# Reshaping a minibinder against an FHA domain

The surface this minibinder covers belongs to an FHA domain-containing protein from Actinomycetota. It is built mostly of loops, which present arginines, polar groups, exposed backbone and some hydrophobic side chains. Every structure and outcome here is computed rather than measured.

Target sequence: MKRRADELTTVLHLESKQSRGLATGALEEYISTLAEPDRKVVREIESGNGEKAMILIYRGTNKGGRFLITEEETNIGRSPSSAIFLDDVTVSRLHATIERDGAGFLLRDSVSLNGTYLNNRSVTKEHLQSGDEIQIGRFHLLFVSGQQVKREN

Starting binder, 92 residues: GKSLEQLKRELGEAGAKLAAKVRALLEAGGEDEDFDEDDPDFVRFKELMRQVRLRADPAEKEAIFGLARADMESWLEFLLYVAEFAYNSFLQ

Structure prediction before any mutation:
């Protein structure tokens, strides 16, 4: 069952801004620009058990878009039937997928015209880590997940 | 393996072949849905694009794809543009 975007917008506003710089990167920088309710949702995903993940549109025409990743396979593309619908000619109809497997979340390029970039490197297939930046066409996305492969101290 | 210059030349050649097919489809009144995305020339063009992307510096990435052309109306027209850009840029 797919959740509507409206159902995921319950944390639209923050009363104050709080920043914790445990690590540097585009995700932490983007989170610092969010209102506190939105930041709290992202932090809850990061602290969760890894069954949930989120894609945040960081740059592009849908900046601010948020997509909860709960299915075994999440399609990304210009096709209107895509779970993550990126309506731009620089995006292939079937551009990429995020698949859940035993090792986490696997990003796969679906033989797109413009390619799929992970942290500014072109990739065919690679497991995602929280904080990764994904570029698809002109859209820049951030991946957030709960269960890291290991604890960092 | 092949040098970046050789890959670019092959990409330009593949671009010319792909452009001819896309142009013929457009002239026949075809729309985005009519293009066979399993076409061998399209598949080869995409693979060469991928290989060039692995080696090109970031500035070339932006130039090669023409990502600034957001005002195009259809995917077929965008595909034709990309294929012709590859041909014009790398088969000189």
């Amino acid at each position: 069952m797919k959740r509507r975007a409206d159902e995921l917008t319950t944390v639209l506003h923050l009363e104050s801004k709080q920043s914790r710089g445990l690590a540097t990167g585009a995700l932490e920088e983007y989170i610092s620009t969010l209102a506190e309710p939105d930041r709290k949702v992202v932090r809850e995903i990061e602290s969760g058990n890894g069954e949930k993940a989120m894609i945040l549109i960081y740059r592009g025409t849908n900046k601010g878009g948020r997509f909860l990743i709960t299915e075994e396979e999440t399609n990304i593309g210009r096709s209107p039937s895509s779970a993550i619908f990126l309506d731009d000619v620089t995006v292939s109809r079937l551009h990429a997928t995020i698949e859940r497997d035993g090792a986490g979340f696997l990003l796969r390029d679906s033989v797109s015209l413009n390619g799929t970039y992970l942290n500014n490197r072109s990739v065919t297939k690679e497991h995602l880590q929280s904080g990764d930046e994904i570029q698809i066409g002109r859209f820049h996305l951030l991946f957030v997940s709960g269960q890291q492969v290991k604890r960092e101290n | 393996g092949k040098s970046l210059e050789q890959l670019k030349r092959e990409l330009g050649e593949a671009g010319a072949k792909l452009a001819a097919k896309v142009r013929a489809l457009l002239e026949a009144g075809g729309e985005d849905e009519d293009f066979d995305e399993d076409d061998p020339d399209f598949v080869r063009f995409k693979e060469l694009m991928r290989q060039v992307r692995l080696r090109a510096d970031p500035a070339e990435k932006e130039a090669i794809f023409g990502l600034a052309r957001a005002d195009m109306e259809s995917w077929l027209e965008f595909l034709l543009y990309v294929a012709e850009f590859a041909y014009n840029s790398f088969l000189q």

Each step makes one or two replacements in the best design so far and is compared with it. Replacements carry forward only when the variant ranks better.

## Helices 3 and 4

The first step pairs L67K with L79K. Binder L67, in helix 3, rests against target N114, and L79, in helix 4, against target L113. The variant ranks far worse and cannot be placed on the target with confidence. Burying charged lysines is probably costly, though either replacement could be responsible.

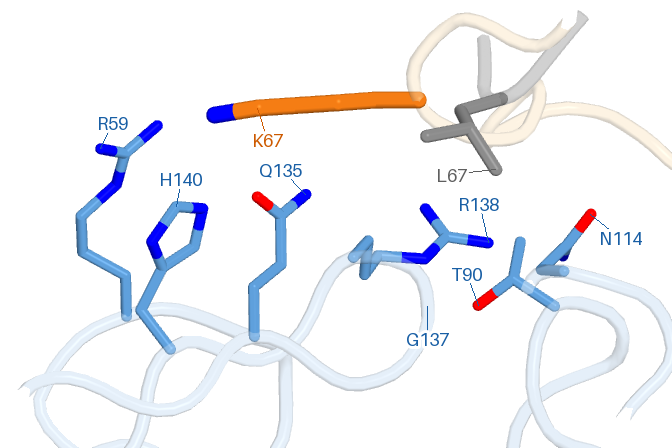
L67K near target N114, Q135 and R138, with the old side chain gray, the new one orange and target residues blue. Dashes in these pictures mark polar contacts in a single prediction; a bond that most other predictions lack is treated as absent in the text.

R69Q replaces a helix 3 arginine that has no consistent target contact. The design ranks far better, and Q69 is kept. The glutamine only grazes target Q135 and R138, but binder E37 gains salt bridges to target R78 and R93, and binder R53 reaches target S122. Removing a positive charge may let the binder settle more favorably on this arginine-bearing surface.

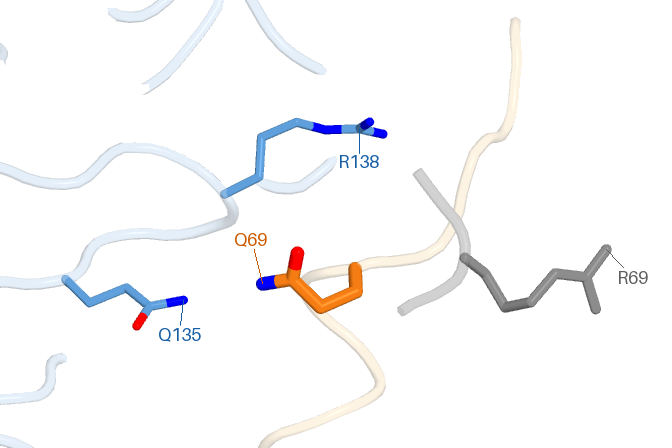
R69Q beside target Q135 and R138, with the old binder laid onto the new pose.

## Helix 2 and the approach to helix 4

Next come L54S and M72W. Binder L54 lies against target S122, while the loop residue M72 brushes target V89 and R138. This pair ranks worse. W72 leans on target V89, but S54 makes no lasting contact and binder A68 leaves target G137. The lost packing may outweigh what the tryptophan adds.

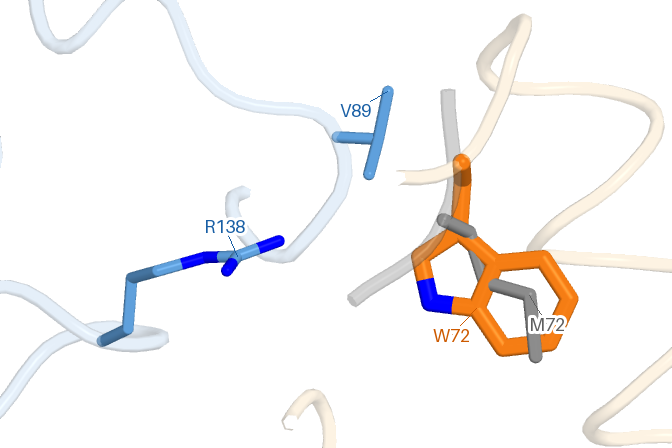
M72W with target V89 and R138.

M72I changes the same lightly engaged methionine, and W75R replaces a tryptophan that lies against target R78. The ranking hardly moves. I72 forms a backbone hydrogen bond to target R138, and R75 bonds to the backbone of target V89. However, R75 sits near the like charge of target R78, and binder E37 loses its bridge to target R93, so gains and costs plausibly cancel.

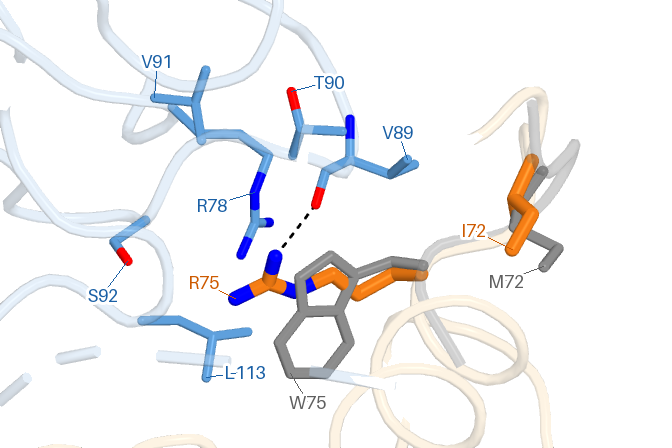
W75R and M72I near target R78, V89 and T90, with the old binder laid onto the new pose.

R53G removes a helix 2 side chain that hydrogen-bonds to the backbone of target L113 and N114 and lies along N114, G115, Y117 and S122. The result ranks far worse, with no reliable predicted arrangement. Glycine has no side chain to supply those interactions, and it may also loosen the helix.

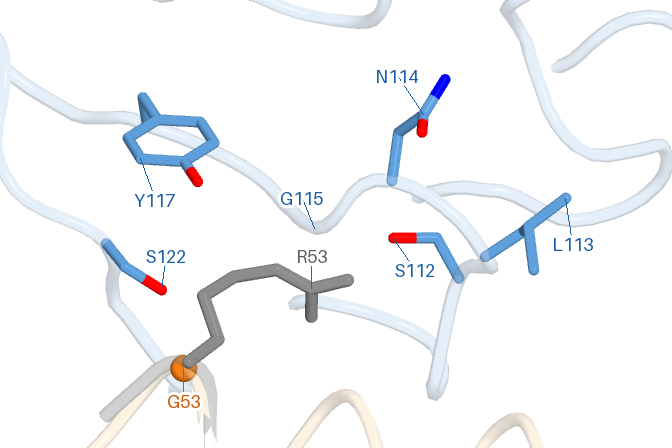
R53G laid onto the earlier design's pose, facing target L113, N114, Y117 and S122.

## Helix 4 and its neighbors

In helix 4, W75D and F78H replace the tryptophan on target R78 and a phenylalanine nestled among target V89, T90, L113 and N114. This variant ranks far worse, and its placement is uncertain. Aspartate might seem a natural partner for arginine, but it is short and a poor helix former. That is one possible cause, though the two effects cannot be separated here.

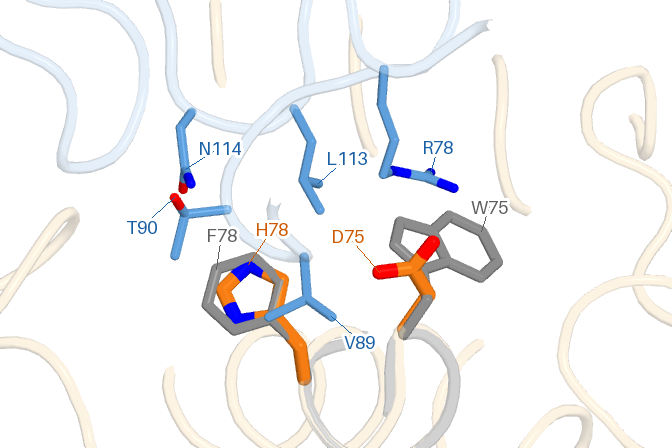
F78H and W75D laid onto the earlier design's pose, near target R78, T90 and N114.

A68M enlarges a helix 3 alanine that touches target G137, while W75R again changes the residue on target R78. Together they rank worse. M68 spreads across target N114, Y117, Q135 and G137, and R75 bonds to the backbone of target V89, still close to R78. Since W75R also appeared in a variant that ranked level, crowding by methionine is a reasonable suspect. More contact does not guarantee a better fit.

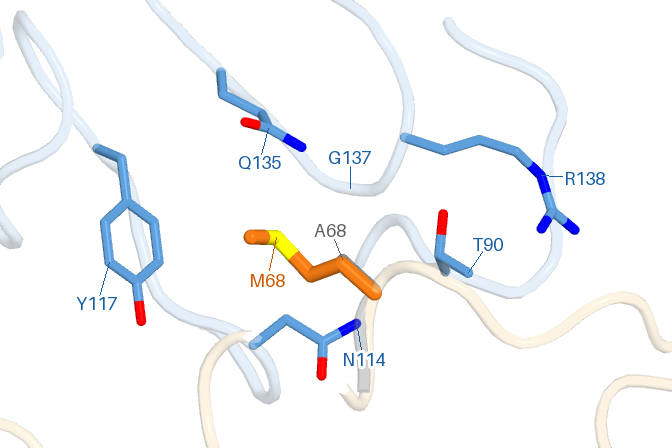
A68M among target N114, Y117, Q135 and G137.

On helix 2, F42Y and E47V alter residues that only skim target L113 and V111, respectively. The design ranks about the same. Both new side chains remain marginal, which probably explains the indifference. Elsewhere, binder R50 and L54 reach target T124, while binder E37 loses its bridge to target R93.

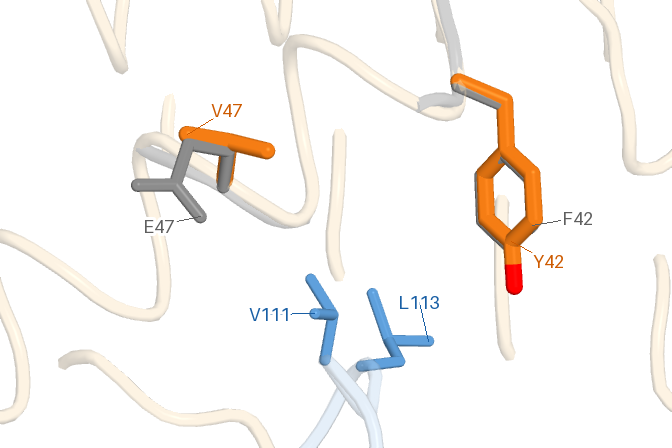
F42Y and E47V by target V111 and L113, with the old binder laid onto the new pose.

The next step combines W75R with F78H, exchanging the tryptophan on target R78 and the phenylalanine on target V89, T90, L113 and N114. It ranks better, and both replacements join Q69. H78 stays against target V89 and T90 and adds a hydrogen bond to N114. Binder R75 bonds to the backbone of target V89, and binder Q69 to that of target G137. Histidine may suit this partly polar site by offering a ring that can also hydrogen-bond, although it is not tested alone.

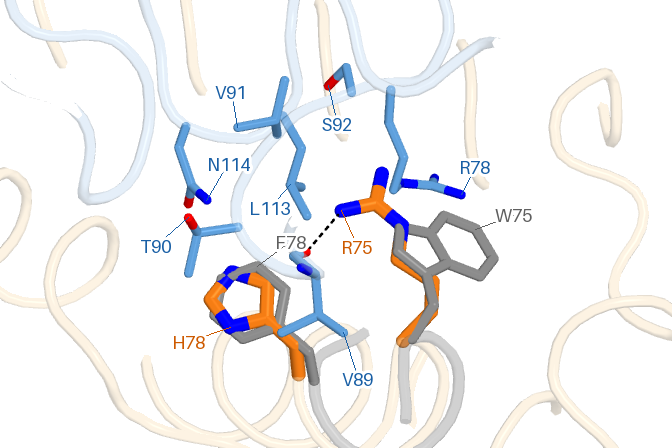
F78H and W75R with target R78, V89, T90 and N114.

## Helix 3 and the loop that follows

F65Q replaces a phenylalanine lying on target Y117 and Q135. With it, R75W exchanges the arginine that bonds to the backbone of target V89 and sits close to R78. The pair ranks better and is carried forward. Q65 keeps contact with target Y117 and hydrogen-bonds to Q135, W75 rests on target R78, and binder L79 returns to target L113. The new bond and relief of charge repulsion could both help, despite lost salt bridges to target R78 and R138.

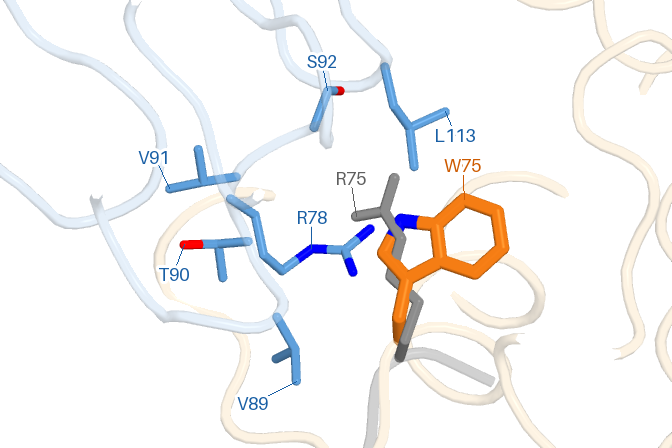
R75W beside target R78 and V89.

A68P and M72P put prolines where alanine meets target N114 and G137 and methionine grazes target V89. The ranking is essentially unchanged. P68 additionally reaches target T90 and R138, and P72 fits against target V89 and T90. The contacts alone do not explain why this brings no gain, though proline may strain the backbone.

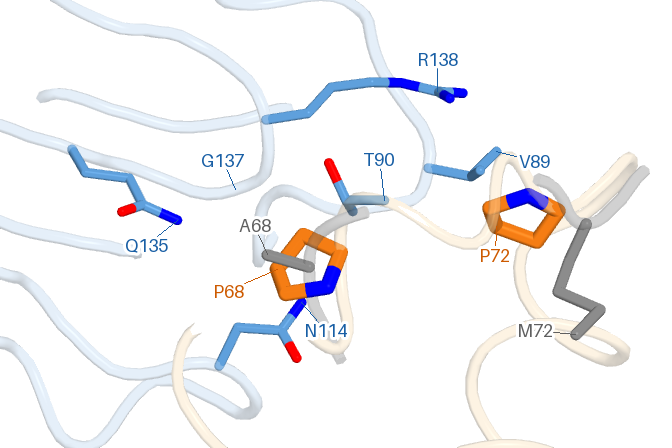
A68P and M72P near target V89, T90, G137 and R138.

## Around target Y117 and R138

R53Q shortens the binder arginine that bonds to the backbone of target L113 and N114. The variant ranks worse. Q53 hydrogen-bonds to target Y117 and still touches S122, but the backbone bonds disappear and binder L54 loses target S122. Glutamine apparently lacks the reach and arrangement of donors that this loop favors.

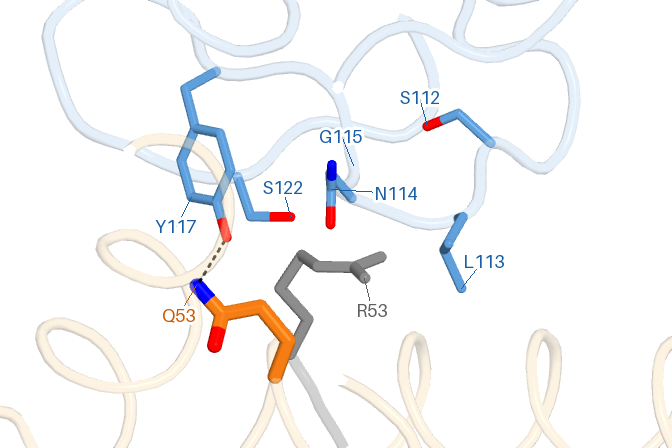
R53Q facing target L113, N114, Y117 and S122.

Q69D places an acid where glutamine lightly touches target Q135 and R138. It ranks level with the best design so far. D69 only brushes target R138 and forms no salt bridge. This suggests that the earlier gain at this position came from removing arginine more than from adding glutamine.

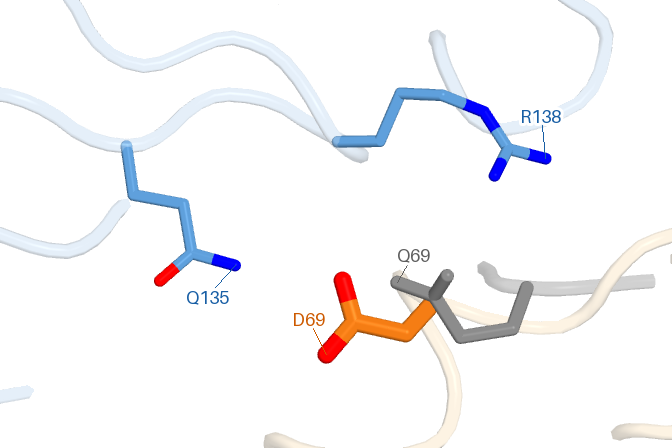
Q69D with target Q135 and R138.

R53M changes the arginine on the target's L113 and N114 backbone, and A70L changes a loop alanine whose backbone bonds to target R138. The combination ranks far worse, yielding no dependable model of the complex. Methionine is long but cannot donate arginine's hydrogen bonds, which fits the other results at position 53. The leucine may contribute too.

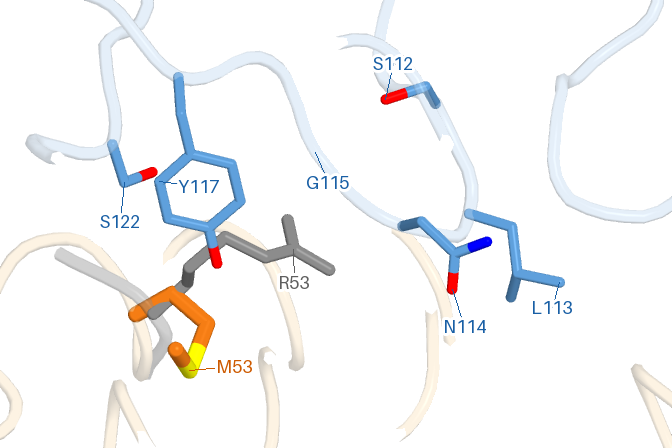
R53M laid onto the earlier design's pose, near target L113, N114 and Y117.

L67F enlarges a leucine that just reaches target N114, while H78F replaces the histidine that touches target V89 and T90 and bonds to N114. This design ranks far worse, and no binding arrangement is predicted with confidence. Earlier designs docked with F78, so the lost hydrogen bond seems an incomplete explanation, and bulk at position 67 may be disruptive.

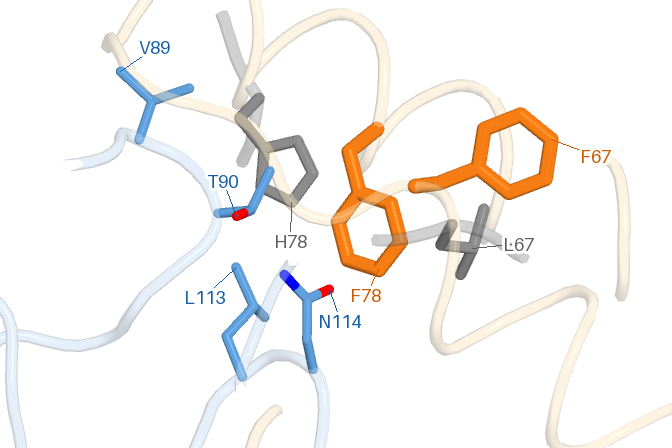
H78F and L67F laid onto the earlier design's pose, with target V89, T90, L113 and N114.

## The whole interface

The best design overall carries F65Q, R69Q and F78H. It ranks far better than the start, and its interface is predicted with confidence.

Final binder: GKSLEQLKRELGEAGAKLAAKVRALLEAGGEDEDFDEDDPDFVRFKELMRQVRLRADPAEKEAIQGLAQADMESWLEHLLYVAEFAYNSFLQ

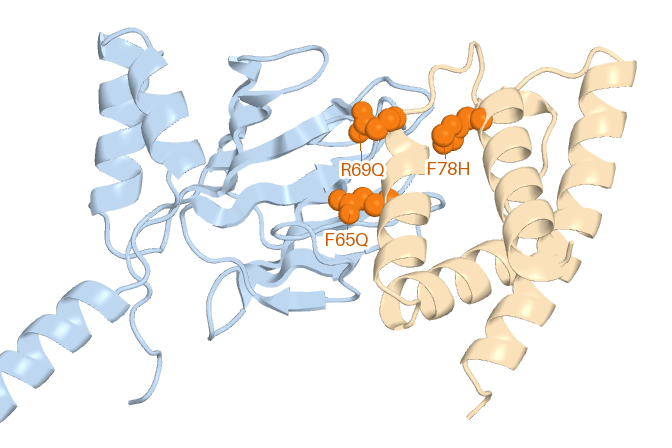
The final complex, with the target pale blue, the binder pale orange and side chains that differ from the start as orange spheres.

The predictions favor a binder that surrounds target L113 and N114. Arginine at binder position 53 bonds to their backbone, while the hydrophobic binder residues F45, L79 and V82 cover target L113. The best-ranked combination also has side chains that both pack and hydrogen-bond, with histidine at 78 facing target N114 and glutamine at 65 facing target Y117 and Q135. Tryptophan at 75 rests on target R78, although arginine is tolerated in its place. Position 69 does better with glutamine or aspartate than with arginine.

The clearest things to avoid are losing binder R53 and keeping arginine at 69. With less certainty, because the replacements came in pairs, the predictions also disfavor lysine at 67 or 79, phenylalanine at 67, methionine at 68 and aspartate at 75.